Editing a minibinder against a bacterial heme-binding protein

The target was a bacterial heme-binding protein with this sequence: MEISLQVAQDLVSKAIEKATIEFNAPICVAVCDKYGFLIAFGRMDGAPVRSIELSQGKAYTAARMGVDTDAFLERLHRENVPASYFCDQRLTGLPGGTVLKDAAGNMVGGAGISGLKPQEDLAIANMMAKRIKDI

The starting design was a helical minibinder of 91 residues: SAARLYRLRRLRQLVQMIRRAMERGEASGSDSFEANATEEERREFEAFLEEAKRDPALAEGAIDLVRDLIDEGKGPGIKKSALARIEKAAQ

Computed backbone of the complex, before any changes:
């Protein structure tokens, strides 16, 4: 099953709402398909410019590696291998990217959040991962 | 839209009220939202409930918000106390 544009746009909208309501700070948020190609993106007014690429890279990494980006970071540390060794400049180990799975547990894409503290980016990403199972 | 922005502002205020009550609840040991709110905060919460009675979109947003906060962990009792009041107002 693939993520539709409508579902991806809903996830982006809900991520922006959570950032506004709970953290009162701007983010960039990205949703990509299971291959890592961007479906939907949101840039809040005032979000850090670096968050534009970081949010997309986090979504991409989660989809391409099949793991949340904090788990990917742990792997890089455990194996003492930098992300550059994977020969893909779009990979990032920064927390805030999550694998999106349908209700059956099949990976359908990735989501990435950037602009807040790592724990806050993760809270939004986790909400998106939970929400997609109910759509 | 002005209505959507207003609802987001009110929801943020609700989060702030709940978070302050949770901080006091750690000291008090009470799971009651009202017992851990100041008199002013209780008045603001009642005003929020009255708005939620008149605005189903606000009520729905508040319910979703507090359920999400409960799922995030710590202090579920105070959050559940507030949720019960919001759900009653939404009926």

The site on the target was mostly helical. One stretch carried Lys14, Glu17, Lys18, Thr20, Ile21, Glu22 and Phe23, with Asn24 in the loop beyond, and another supplied Met127, Lys130 and Arg131. All structures and outcomes here were computed with a structural model, so they are plausible predictions that no experiment has checked. Each step edited the current lead, meaning the best design so far, and was compared with it.

Step 1 put glutamate in place of Asp71 and tyrosine in place of Glu72, in the binder's third helix. The pair was predicted to impair binding and was dropped. Neither the starting design nor this variant could be placed reliably on the target, so there were no contacts to explain the difference.

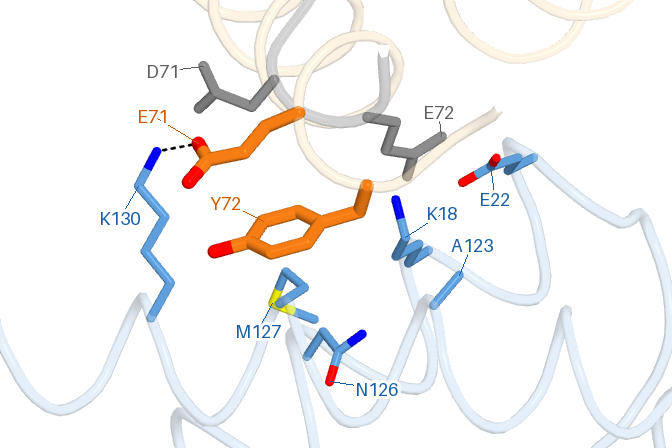
Glutamate in place of binder Asp71 and tyrosine in place of Glu72, with old side chains gray, new ones orange, and target residues including Lys18, Glu22 and Lys130 blue. Here and below, any dashes link polar atoms that lie close in one sampled model; the text goes by what most predictions agree on, which may be fewer bonds.

Step 2 tried tyrosine in place of Arg4, in the binder's first helix, and predicted binding improved. Where the starting design had no settled position, the variant had Tyr4 lying against target Glu17 and hydrogen bonding to it. Tyrosine offers a flat ring for packing and a hydroxyl for a polar partner, a combination that may have helped anchor the helix. This design became the current lead.

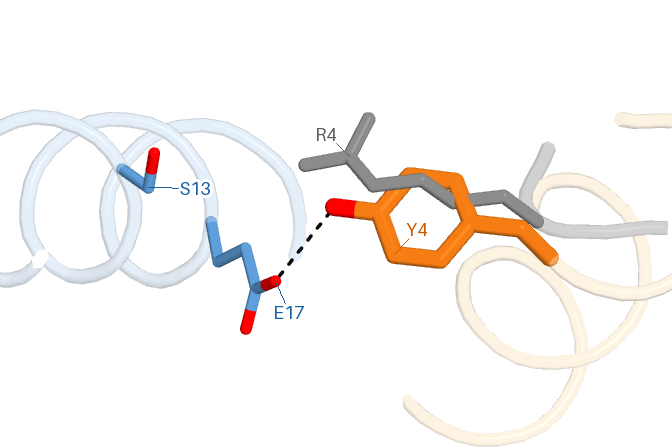
Tyrosine in place of binder Arg4, shown with target Ser13 and Glu17.

Step 3 combined proline in place of Arg12, in the first helix, with arginine in place of Asp68, in the third. Together they were predicted to impair binding severely. Binder Arg12 had rested against target Ile21 and Asn24, and Asp68 had formed a salt bridge with target Lys18. The variant had no reliable placement and was discarded. Proline can disrupt a helix and arginine would repel a lysine, so either edit could have been responsible.

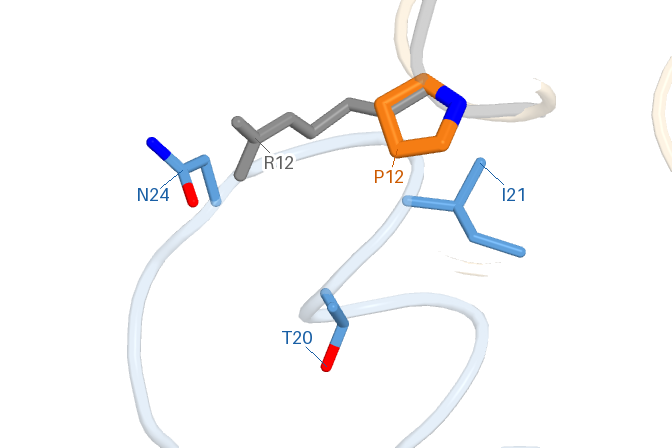
Proline in place of binder Arg12, overlaid on the earlier design's pose beside target Thr20, Ile21 and Asn24.

In step 4, valine in place of Ala21 and glutamine in place of Glu72 weakened predicted binding, and neither was kept. Binder position 21, in the first helix, made no lasting target contact in either form. Glu72 had formed a salt bridge with target Lys18 while sitting near the like charge of target Glu22. Gln72 hydrogen bonded to that glutamate instead. The salt bridge may have been worth more than the new bond, although the valine could also have mattered.

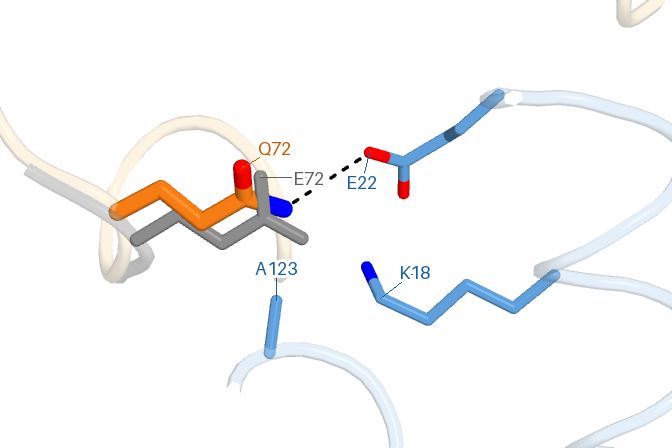
Glutamine in place of binder Glu72, shown with target Lys18, Glu22 and Ala123.

Step 5 introduced tyrosine in place of Val15, in the first helix, and arginine in place of Lys74, in a loop. This was predicted to improve binding greatly, and both edits were carried forward. Val15 had only grazed target Ile21 and Glu22, whereas the larger Tyr15 packed against them. Position 74 had no steady contact before or after, which made the tyrosine the likelier contributor, though it was not tested alone.

The interface also shifted elsewhere. Binder Leu8 gained packing against target Glu17, and binder Asp64 gained a salt bridge with target Lys14. Target Glu22 lost a backbone hydrogen bond from binder Arg19 and its packing with binder Leu69.

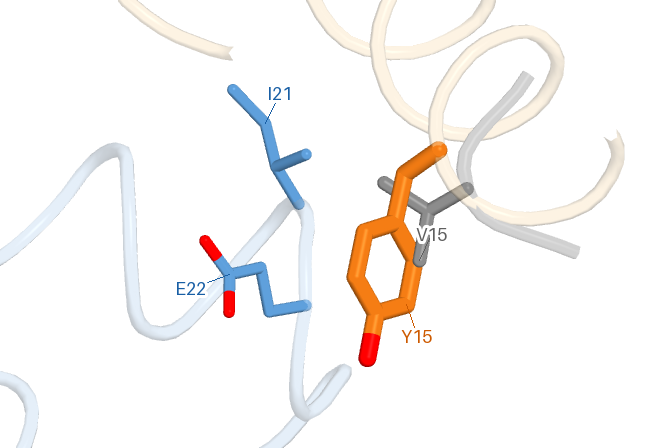
Tyrosine in place of binder Val15, shown with target Ile21 and Glu22.

Step 6, valine in place of Ile86 in the fourth helix, was predicted to impair binding, so isoleucine stayed. Neither side chain held a contact with the target, and the interface offered no explanation.

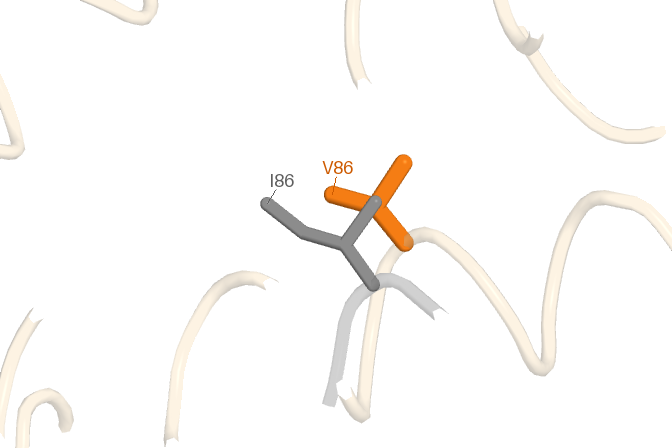
Valine in place of binder Ile86, with no target residue near enough to be drawn.

Step 7 put aspartate in place of Glu41, in the second helix, and glutamate in place of Asp64, in the third. Modelled binding improved, and the current lead took on both edits. Position 41 made no steady target contact either way, while Glu64 kept the salt bridge that Asp64 had made with target Lys14. The longer side chain may have reached the lysine more comfortably, but the contacts did not reveal which edit helped.

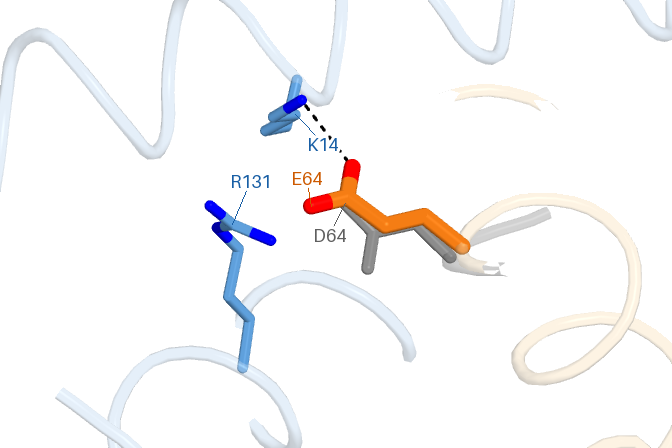
Glutamate in place of binder Asp64, shown with target Lys14 and Arg131.

Step 8 tried isoleucine in place of Tyr4 and phenylalanine in place of Leu8, both in the first helix. A large loss of binding was predicted, and the pair was rejected. Ile4 kept neither the hydrogen bond nor the packing with target Glu17. Leu8 had lain against target Glu17 and Ile21, whereas Phe8 met Glu17 and Thr20. Elsewhere, binder Arg12 gained a hydrogen bond to the backbone of target Glu22, and binder Glu64 came near the like charge of target Glu17. These changes suggested that the binder had slipped into a poorer fit.

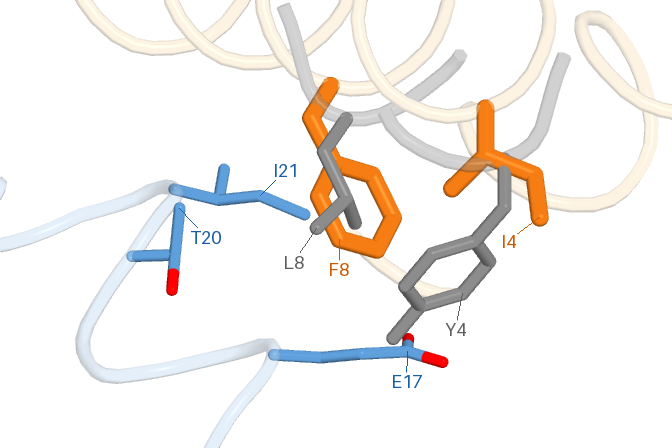
Isoleucine in place of binder Tyr4 and phenylalanine in place of Leu8, shown with target Glu17, Thr20 and Ile21.

In step 9, tryptophan in place of Arg12 and glutamate in place of Asp68 were predicted to impair binding sharply, leaving the current lead unchanged. Arg12 had hydrogen bonded to the backbone of target Ile21 and packed against that residue and target Asn24, while Asp68 had paired with target Lys18. The variant could not be positioned with confidence. The bulky ring may not have fitted where flexible arginine did, or the longer acid may have pressed toward target Glu22.

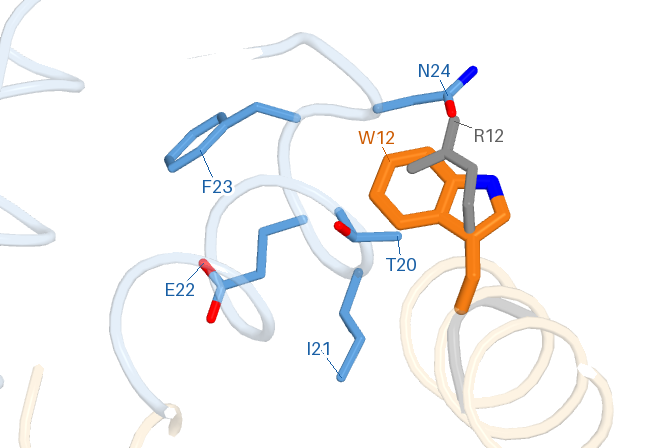
Tryptophan in place of binder Arg12, overlaid on the earlier design's pose beside target Thr20 through Asn24.

Step 10 put arginine back in place of Tyr4. Predicted binding fell, and tyrosine was retained. Arg4 only brushed target Ser13 and Glu17, without the hydrogen bond and packing that tyrosine had made with the glutamate. An opposite charge might have seemed the natural partner for that residue, but a well-seated ring apparently served better.

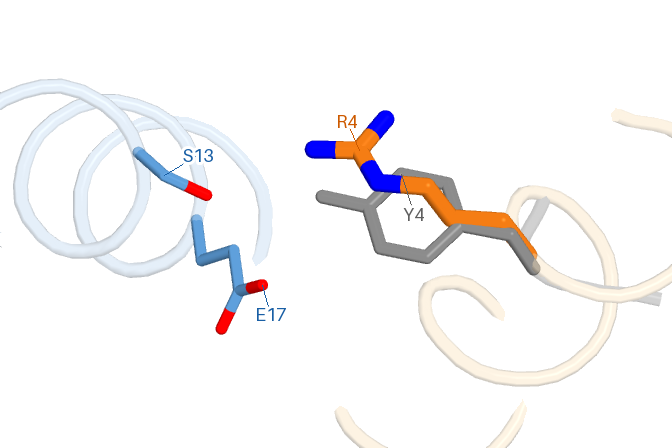
Arginine in place of binder Tyr4, shown with target Ser13 and Glu17.

Step 11 paired leucine in place of Tyr15 with aspartate in place of Glu64. The edits were predicted to impair binding greatly and were not kept. Locally little seemed amiss: Leu15 still packed against target Ile21 and Glu22, and Asp64 bridged to target Arg131 as well as Lys14. However, binder Tyr4 lost its hydrogen bond to target Glu17, and binder Arg12 and Leu65 stopped packing against target Ile21. The cost seemed to lie in these losses away from the edited positions.

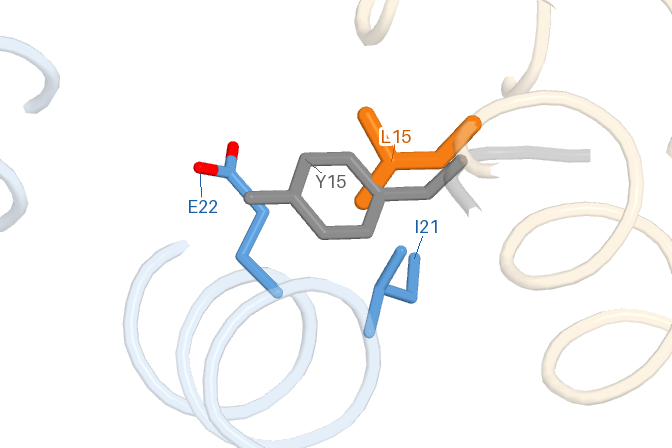
Leucine in place of binder Tyr15, shown with target Ile21 and Glu22.

With glutamate in place of Leu8 and lysine in place of Glu72, step 12 brought a steep drop in predicted binding. The variant had no dependable position on the target and was set aside. Leu8 had packed against target Glu17 and Ile21, where an acid would face a like charge and a nonpolar surface. Glu72 had paired with target Lys18, which a lysine would repel. Either mismatch could have unsettled the interface.

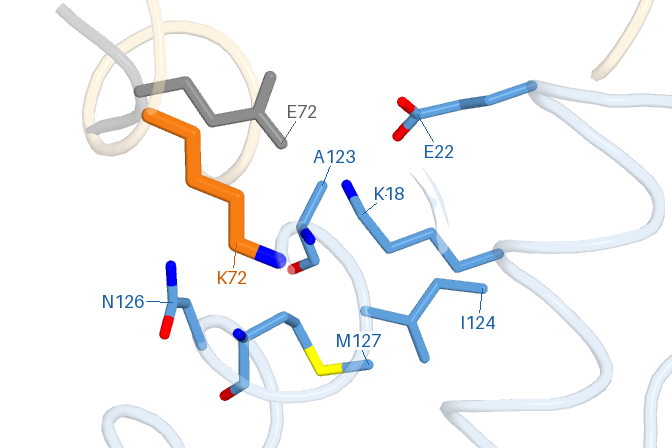
Lysine in place of binder Glu72, overlaid on the earlier design's pose beside target residues including Lys18, Glu22 and Met127.

Step 13 used leucine in place of Arg12 and asparagine in place of Tyr15. Binding was predicted to be much weaker, and the current lead stood. Leu12 still lay against target Ile21 and Asn24 but lacked arginine's hydrogen bond to the Ile21 backbone. Asn15 bonded to that backbone instead, while giving up the ring's packing against target Ile21 and Glu22.

The third helix was affected too. Binder Glu64 and Asp68 lost their salt bridges with target Lys14 and Lys18, and Asp71 no longer packed against target Lys130. The first helix may therefore have helped hold the third in position.

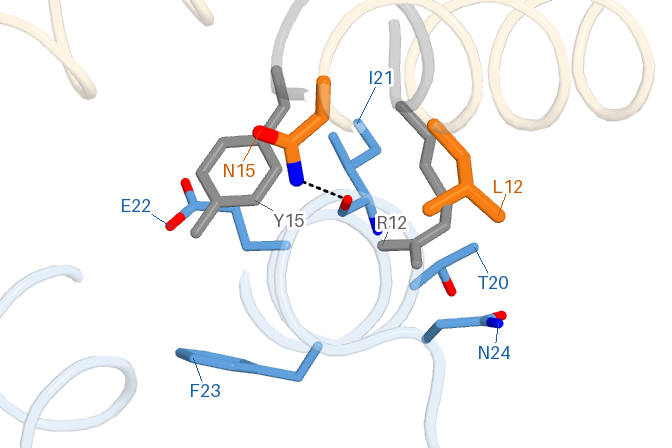
Leucine in place of binder Arg12 and asparagine in place of Tyr15, shown with target Thr20 through Asn24.

Step 14, alanine in place of Tyr4 with arginine in place of Leu8, was predicted to impair binding heavily and was discarded. Ala4 lost tyrosine's hold on target Glu17. Arg8 merely skimmed target Glu17, Thr20 and Ile21, rather than packing as leucine had. This end of the helix probably lost much of its grip, though the share due to each edit was unknown.

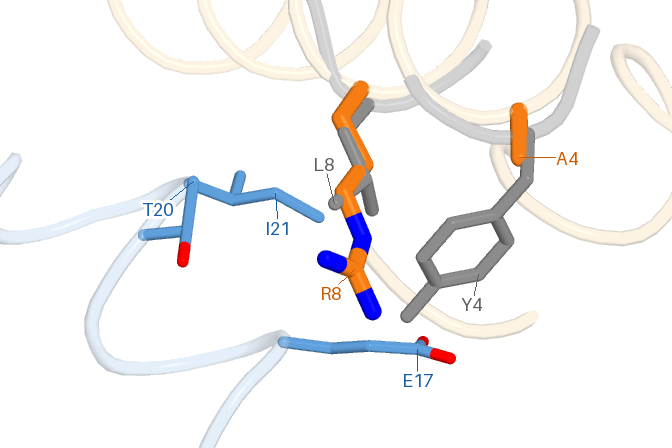
Alanine in place of binder Tyr4 and arginine in place of Leu8, shown with target Glu17, Thr20 and Ile21.

Step 15 made a single edit, phenylalanine in place of Tyr4, which was predicted to impair binding. The ring still packed against target Glu17, but the hydrogen bond was gone. Because the side chains differ only by a hydroxyl, this was the clearest sign that the bond itself contributed. Tyrosine stayed.

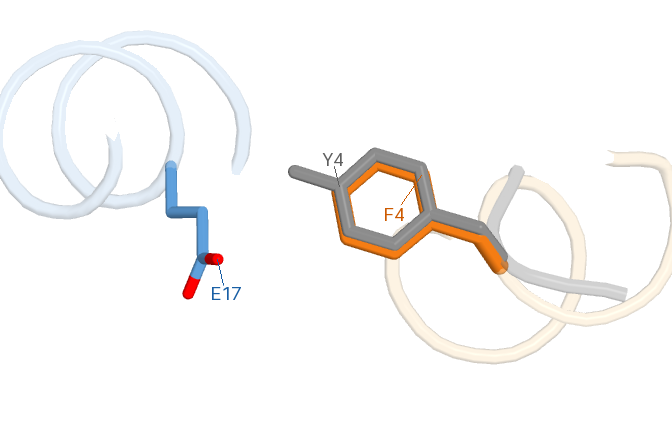
Phenylalanine in place of binder Tyr4, shown with target Glu17.

Step 16 put arginine in place of Tyr15 and glutamine in place of Asp71. Predicted binding suffered badly, and neither edit was adopted. Tyr15 had covered target Ile21 and Glu22, and Asp71 had both packed against target Lys130 and formed a salt bridge with it. No reliable arrangement emerged for the variant, perhaps through loss of the ring, the charge or both.

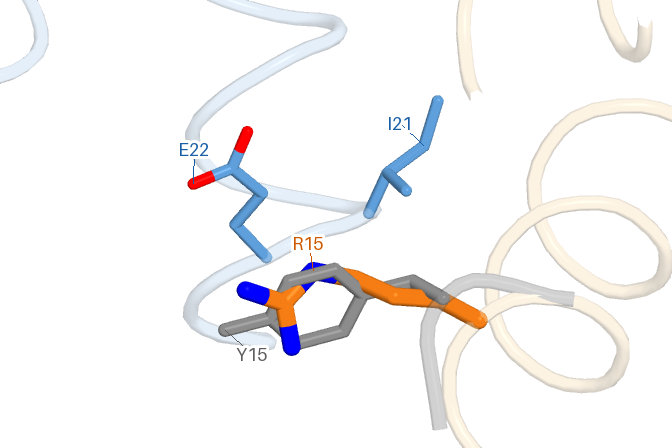
Arginine in place of binder Tyr15, shown with target Ile21 and Glu22.

The best design overall was the one made in step 7. It carried tyrosine in place of both Arg4 and Val15, aspartate in place of Glu41, glutamate in place of Asp64 and arginine in place of Lys74. It was predicted to bind far better than the starting design, with a confidently modelled interface.

Its sequence was: SAAYLYRLRRLRQLYQMIRRAMERGEASGSDSFEANATEEDRREFEAFLEEAKRDPALAEGAIELVRDLIDEGRGPGIKKSALARIEKAAQ

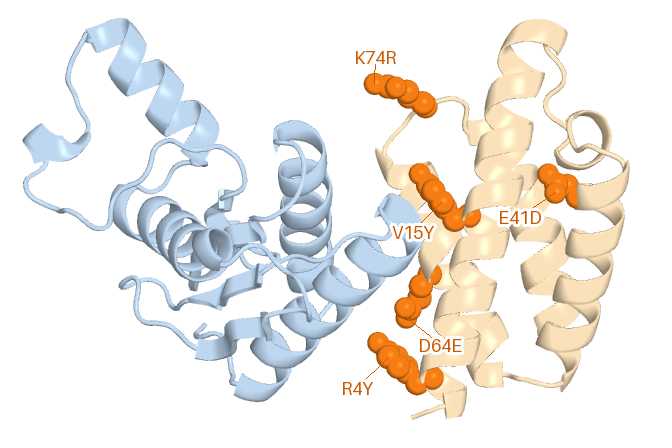
The whole final complex, with the target pale blue, the binder pale orange and the side chains that differ from the start as orange spheres.

For this target, the predictions favored a binder whose first helix packed around target Glu17 and Ile21. Binder position 4 did best with tyrosine, apparently using both ring and hydroxyl. The favored design also had leucine at 8, arginine at 12 for packing and a backbone hydrogen bond, and tyrosine at 15, although the evidence for these came from paired edits. Binder Leu11 and Leu65, never edited, added nonpolar contact with target Ile21. On the third helix, the predictions favored acids facing the target's lysines: Glu64 opposite Lys14, Asp68 and Glu72 opposite Lys18, and Asp71 opposite Lys130.

The predictions argued against designs that neutralized or reversed those acids, even near target Glu22, or that gave up either tyrosine. They also disfavored designs with a charged or aromatic side chain at binder position 8, or with proline, tryptophan or leucine at position 12.